Client: The target is acylphosphatase: MGIPDIRMLISVEFEVFGHVQGCYFTKYTRDLCTKAGIKGWVKNSKQGTIIGKIQGPKEEVNRMIDWLSKEGSPGCQIEKCILQNTTTLNRLDYKDFAIRF

The starting antibody Fv, with chains H: and L: each numbered sequentially, is: VH: QVQLVQSGAEVKKPGASVKVSCKASGYTFSRFPINWMRQAPGQGLEWMGWIHPGLRLTTYADKFQGRVTFTLDTSISTAYMELSRLRSDDTAVYYCARRGKEGSRQTLAVSIWGQGTLVTVSS VL: DVVMTQSPLSLPVTLGQPASISCRSSQSLLDDDGDNFLHWYLQKPGQSPQLLIYLASNRASGVPDRFSGSGSGTDFTLKISRVEAEDVGVYYCMQQDLLTGTFGQGTKLEIK

Here is the predicted structure of the unmutated complex.
Amino acid sequence: MGIPDIRMLISVEFEVFGHVQGCYFTKYTRDLCTKAGIKGWVKNSKQGTIIGKIQGPKEEVNRMIDWLSKEGSPGCQIEKCILQNTTTLNRLDYKDFAIRF
Amino acid sequence: QVQLVQSGAEVKKPGASVKVSCKASGYTFSRFPINWMRQAPGQGLEWMGWIHPGLRLTTYADKFQGRVTFTLDTSISTAYMELSRLRSDDTAVYYCARRGKEGSRQTLAVSIWGQGTLVTVSS
Amino acid sequence: DVVMTQSPLSLPVTLGQPASISCRSSQSLLDDDGDNFLHWYLQKPGQSPQLLIYLASNRASGVPDRFSGSGSGTDFTLKISRVEAEDVGVYYCMQQDLLTGTFGQGTKLEIK
């Protein structure tokens, strides 16, 4: 007997401000998201921030948002994290999680 | 003050399981992974893996995959390591450890260690 | 898996003399940001390990400046410029990145 998986999928765009480049932030985000089954992308912006988009089940995405907002990679210092375009999804838009350039 | 306090020594027979606890205090439990290591008598250190309490993610070293399970009780800021199907060569001191900080930033290396838990597996 | 190889495994040293311990990795530990995910620990007799050097060359807080780390990629060295009695113990290198970790076999430093 099984209960159908009806976990809600969400999509969130983020931007992390602070001393956040040059401290493994994109590598950490990719590796943790991949392990969590979260899809999307992350990159270093020209403005010195970390930007990206994460998609997956709501609980996992919310845990990753908390990490992005409050902890980040070792060696970084987060000043703030802005979230935008939070939406629900019927299907994921990405098959993996990647660092973009 | 940051501390990791482990459960007491255990004696087990081959084939049994052991569950070692690691109670954390003095920091926000969800923000730091807990690493597990062991050291057999007269032997070197082995890394067993880690669990991240906030992300609810685990990683196991290949050697222990399938025999070790990391769990949490976040209500008491405690991590657990359970090792099953014990053999005599699982006799070791088991450690939990956490990354250190430089100011408000985590460092990459573990630097805060529990006191260790001796597990003896004897026939 | 990454394999970490230390040499020597046993290192008798005269007080006041320098000591050097080598650590080699089967894979490069150099990250895209220019850091090496290699750390050094000392385990004194009867104690938990203590961090000496992180990211190949940075001394941990409270570690005397007679300890230094160097190297990059696959080859790393820990040096003690003048060995003191309190330096006795087993030294480990450790590869540890975001998701994995591997210790070297250890180098037992003793005063002869």

Consultant: The structures are modelled, and every effect on binding is a prediction drawn from them, not a measurement.

Client: In the first trial, how would binding shift if the binder took on H:Q106E?

Consultant: It would likely weaken. In CDR-H3, H:Gln106 hydrogen-bonds to the target's Glu71 and, backbone to backbone, to Gly75. Glutamate keeps a contact with Pro74 and reaches Tyr24 and Tyr28, but loses both bonds. Its negative charge probably sits poorly beside Glu71.

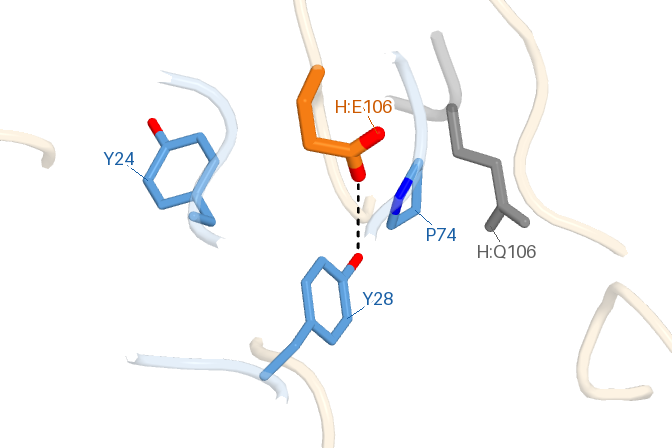
H:Q106E, with the old side chain in gray laid onto the new pose, the new one in orange, and target Tyr24, Tyr28 and Pro74 in blue. These views use one predicted model apiece and draw its polar contacts as dashes; a bond that most other predictions lack is treated as absent in the text.

Client: Would you expect H:G54W to loosen the binder's hold?

Consultant: Yes, the predicted hold loosens greatly. H:Gly54 in CDR-H2 only grazes the target's Arg63, and with tryptophan the binder cannot be placed reliably. There may be too little room for so large a ring.

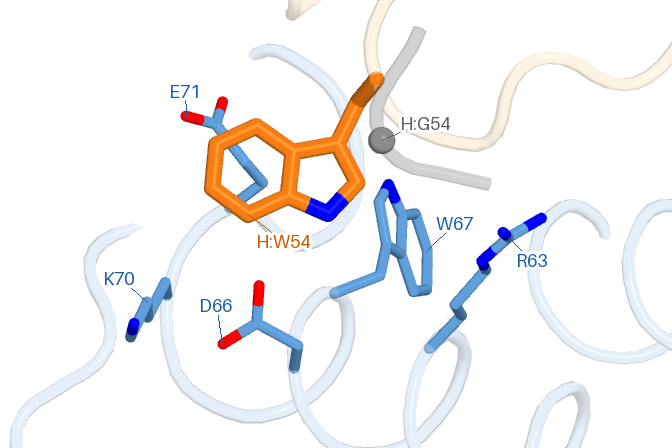
H:G54W with target Arg63, Asp66, Trp67, Lys70 and Glu71.

Client: Might the H:G54L variant bind more poorly?

Consultant: Yes, poorer binding is expected. Leucine rests against the target's Asp66 and Trp67, but H:Gln106 loses its bonds to Glu71 and Gly75. Both swaps suggest that bulk here disturbs the wider fit.

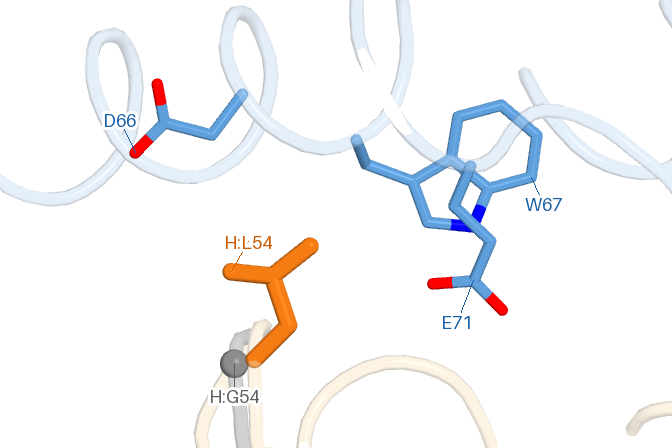
H:G54L with target Asp66, Trp67 and Glu71.

Client: Is H:R105H a gain-of-affinity swap?

Consultant: No, predicted affinity is about the same, so the starting design remains the current lead. H:Arg105 in CDR-H3 lies against the target's His19, Gly75 and Cys76, and hydrogen-bonds to Gln77 and the Gly75 backbone. Histidine keeps only the packing with Gly75, so arginine's extra contacts may be worth little.

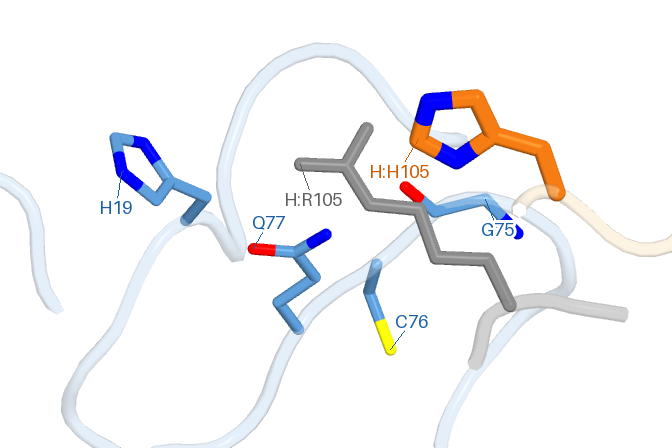
H:R105H with target His19, Gly75, Cys76 and Gln77.

Client: Does H:L108I lose or gain affinity relative to the current lead?

Consultant: It gains predicted affinity and becomes the current lead. H:Leu108 in CDR-H3 touches the target's Pro74, while isoleucine touches Tyr24 as well. The two side chains are equal in size, so the different branching probably suits the space between those rings.

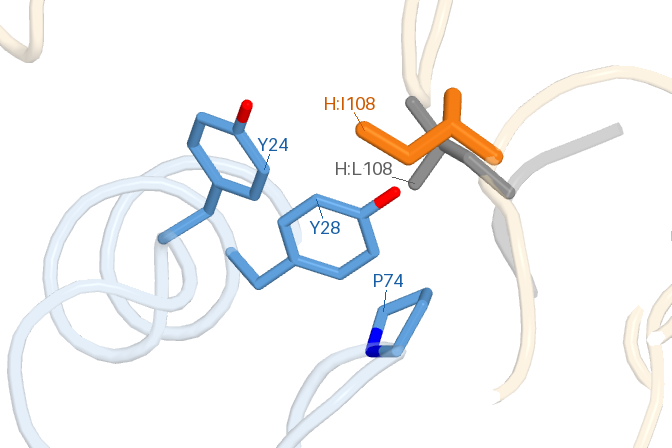
H:L108I with target Tyr24, Tyr28 and Pro74.

Client: What would you expect H:I108M to do to binding strength, if anything?

Consultant: Probably strengthen it, and the swap is carried forward. Methionine keeps the target's Tyr24 and Pro74 and adds Tyr28. Elsewhere, L:Asp33 gains a hydrogen bond to the Tyr24 backbone, while H:Arg99 loses a salt bridge with Glu71. A longer, flexible nonpolar chain seems to fit this cluster of rings better.

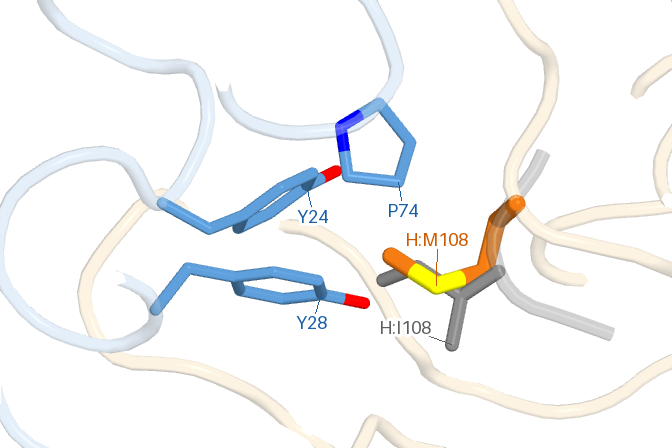
H:I108M with target Tyr24, Tyr28 and Pro74.

Client: How would binding shift with H:R31D?

Consultant: It would likely weaken sharply. H:Arg31 in CDR-H1 leans on the target's Lys70, although both are positive. Aspartate gives up that contact and lies near Glu71, another pairing of like charges. Lost reach and the new repulsion could both contribute.

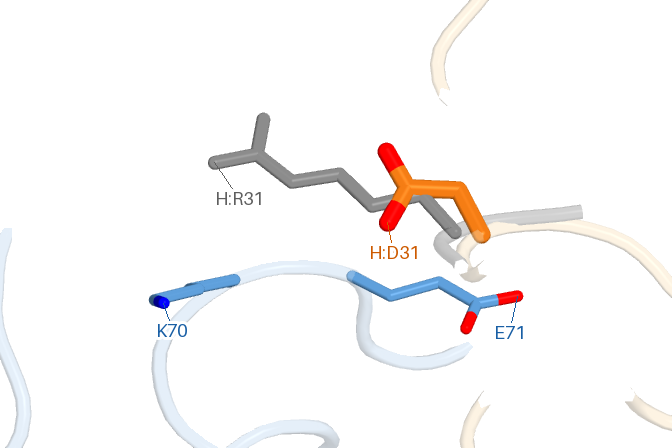
H:R31D with target Lys70 and Glu71.

Client: Would you expect H:L55D to loosen the hold?

Consultant: Yes, the modelled hold is far looser. H:Leu55 in CDR-H2 nestles among the target's Leu32, Arg63, Met64 and Trp67. The aspartate variant has no dependable binding arrangement, so its contacts are unknown. Burying a charge in this largely nonpolar patch would probably be costly.

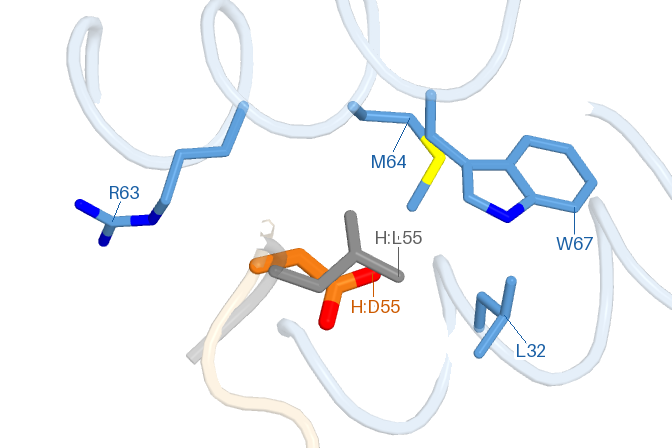
H:L55D laid onto the earlier design's pose, with target Leu32, Arg63, Met64 and Trp67.

Client: Might H:P33F be expected to bind more poorly?

Consultant: No, it is predicted to bind better and becomes the current lead. H:Pro33 in CDR-H1 scarcely reaches the target's Glu71, whereas phenylalanine settles against Leu32. H:Trp50 also meets Lys35, and H:Arg99 gains packing and a hydrogen bond with Tyr28 as H:Met108 leaves that ring. The benefit may come from covering more nonpolar surface, from these neighboring adjustments, or from both.

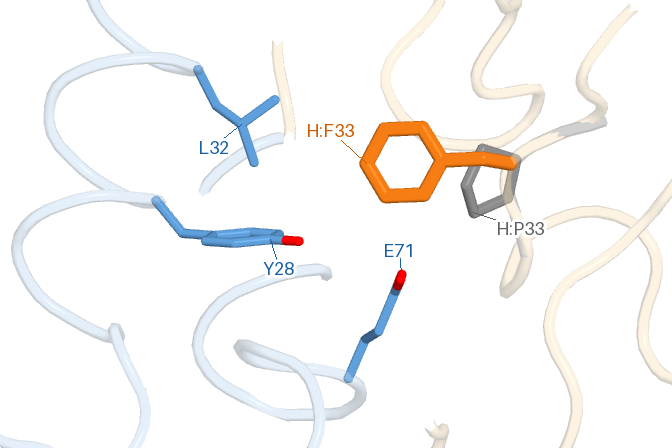
H:P33F with target Tyr28, Leu32 and Glu71.

Client: Is H:R99Q a swap that raises affinity?

Consultant: No, it greatly reduces predicted affinity. H:Arg99 in CDR-H3 lies along the target's Tyr28 and hydrogen-bonds to it, while glutamine makes no lasting contact with the target. L:Asp33 gains a salt bridge with Lys27, but H:Arg31, H:Leu55 and H:Arg105 all lose contacts. Glutamine can form hydrogen bonds, yet it is probably too short here.

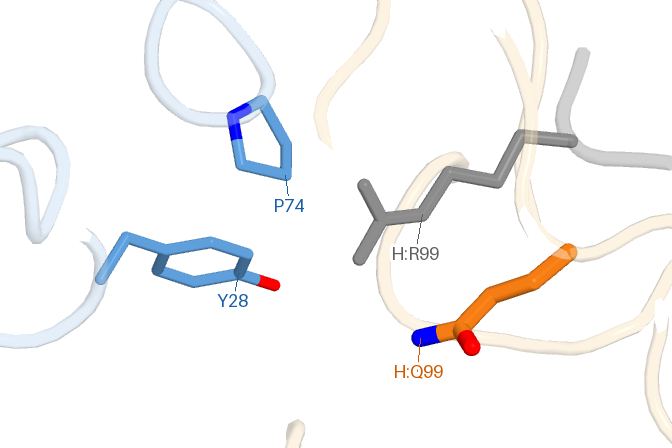
H:R99Q with target Tyr28 and Pro74.

Client: Tell me whether L:D31R loses or gains affinity against the current lead.

Consultant: It is predicted to lose affinity. L:Asp31 in CDR-L1 touches the target's Tyr24 and forms a salt bridge with Lys27. Arginine keeps the tyrosine contact but cannot pair with lysine, and H:Arg99 comes away from Tyr28. A negative charge seems the better match beside Lys27.

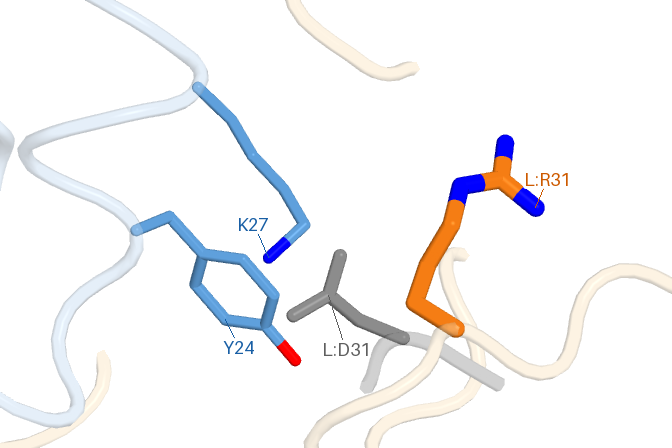
L:D31R with target Tyr24 and Lys27.

Client: What, if anything, should H:R99M do to the strength of binding?

Consultant: Probably weaken it a great deal. Methionine only brushes the target's Tyr28 and lacks arginine's hydrogen bond. H:Met108 regains that ring, but H:Leu55 and H:Arg105 lose contacts. Together with the glutamine trial, this suggests the position needs both length and a polar, perhaps charged, tip.

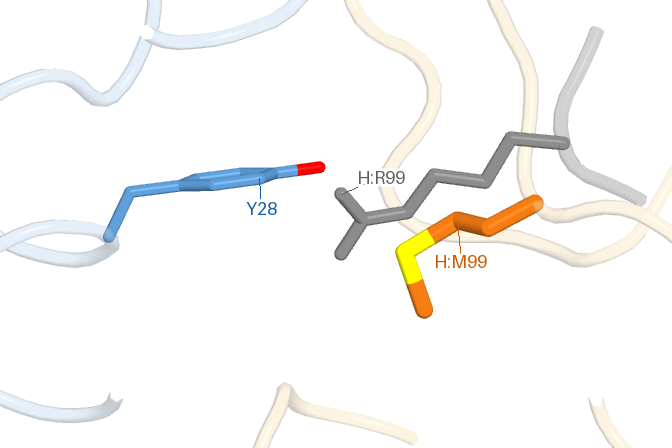
H:R99M with target Tyr28, the old binder laid onto the new pose.

Client: How would binding change if the binder took on H:S30F?

Consultant: It would likely weaken. H:Ser30 in CDR-H1 sits just within reach of the target's Glu71, and phenylalanine finds no stable partner. H:Arg99 loses Tyr28 and H:Arg105 loses its bond to Gly75, while L:Leu98 and L:Leu99 gain contacts. The local contacts do not explain the result.

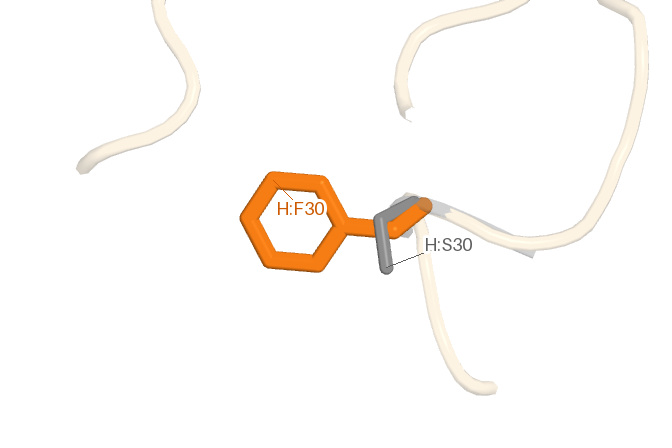
H:S30F, with no target residue near enough to draw.

Client: Would you expect L:F37Q to loosen the hold on the target?

Consultant: Yes, I would expect a much looser hold. L:Phe37 in CDR-L1 presses against the target's Tyr24, which glutamine hardly touches. H:Arg99 and H:Arg105 again lose their bonds to Tyr28 and Gly75. A broad aromatic side chain probably supports Tyr24 in a way that an amide cannot.

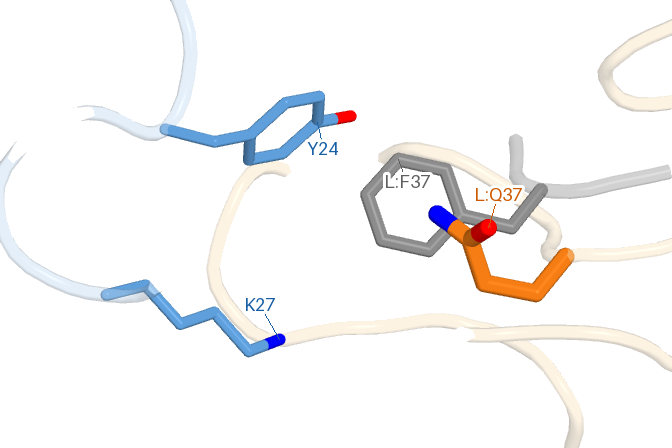
L:F37Q with target Tyr24 and Lys27.

Client: Might the H:R31N variant bind more poorly?

Consultant: Yes, far poorer binding is expected. In the current lead, H:Arg31 forms a salt bridge with the target's Asp66 besides resting on Lys70. Asparagine loses both and merely skims Glu71. Since a neutral replacement also fares badly, repulsion alone is unlikely to explain the aspartate result, and arginine's own reach and charge appear to matter.

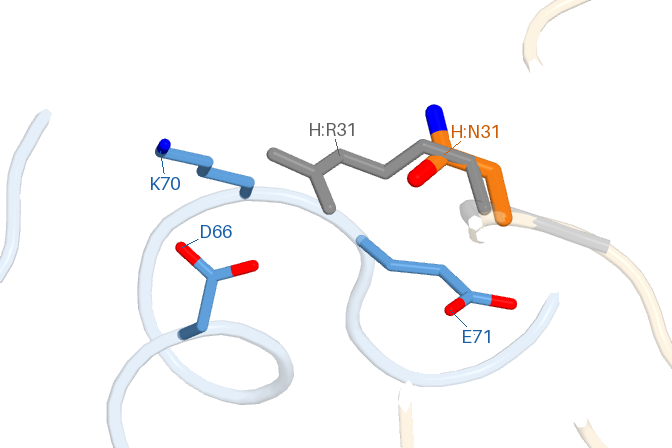
H:R31N with target Asp66, Lys70 and Glu71.

Client: Is L:G101M a gain-of-affinity swap?

Consultant: No, it reduces computed affinity. Neither glycine nor methionine at this CDR-L3 position holds a contact with the target. L:Asp32 and L:Asp33 gain salt bridges with the target's Lys27, while H:Leu57 leaves Leu32 and H:Arg99 leaves Tyr28. The effect is presumably indirect, perhaps through a change in loop shape.

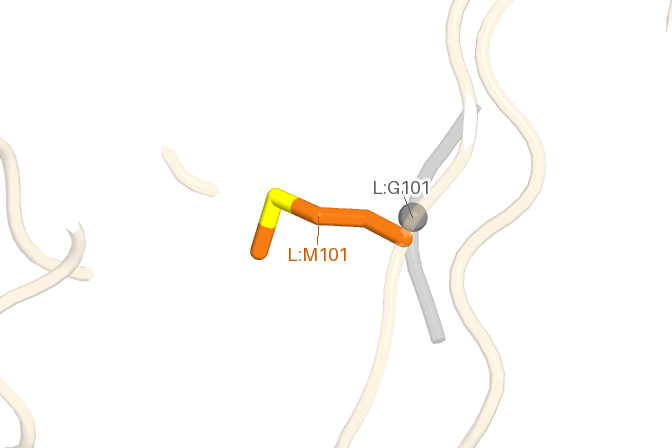
L:G101M, with no target residue near enough to draw.

Client: Which design comes out best overall?

Consultant: The one carrying H:P33F and H:L108M, the latter reached by way of isoleucine. It is predicted to bind far better than the start, and its interface is modelled with confidence. Its sequence is: VH: QVQLVQSGAEVKKPGASVKVSCKASGYTFSRFFINWMRQAPGQGLEWMGWIHPGLRLTTYADKFQGRVTFTLDTSISTAYMELSRLRSDDTAVYYCARRGKEGSRQTMAVSIWGQGTLVTVSS VL: DVVMTQSPLSLPVTLGQPASISCRSSQSLLDDDGDNFLHWYLQKPGQSPQLLIYLASNRASGVPDRFSGSGSGTDFTLKISRVEAEDVGVYYCMQQDLLTGTFGQGTKLEIK

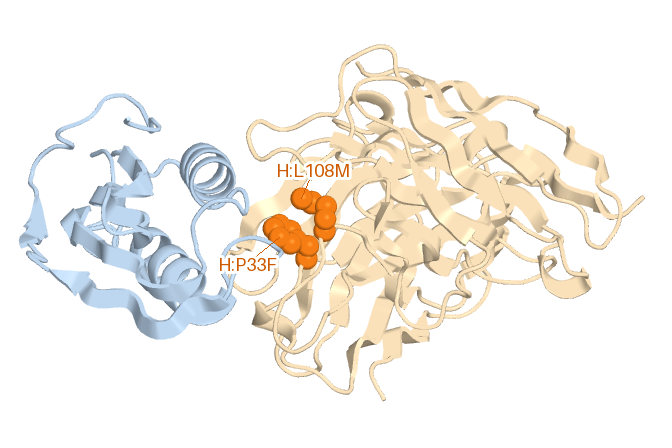
The final complex, with the target in pale blue, the binder in pale orange, and the changed side chains H:Phe33 and H:Met108 as orange spheres.

Client: What does this target want from a binder?

Consultant: The predictions favor nonpolar cover on two patches. Around the target's Leu32, Met64 and Trp67, that means H:Leu55, with H:Phe33 joining it on Leu32. Around Tyr24 and Pro74, it means the flexible H:Met108, with the aromatic L:Phe37 against Tyr24.

They also favor well-matched polar partners: the long H:Arg99 for the target's Tyr28, H:Arg31 for Asp66 and Lys70, the neutral H:Gln106 for Glu71, and the acidic L:Asp31 for Lys27. H:Arg105 is more forgiving, at least of histidine.

They argue against a negative charge in place of H:Leu55 or near Glu71, a positive charge facing Lys27, and shorter replacements for H:Arg31 or H:Arg99. Added bulk at H:Gly54, H:Ser30 or L:Gly101 is also disfavored, so a position with little target contact does not necessarily have room for a larger side chain.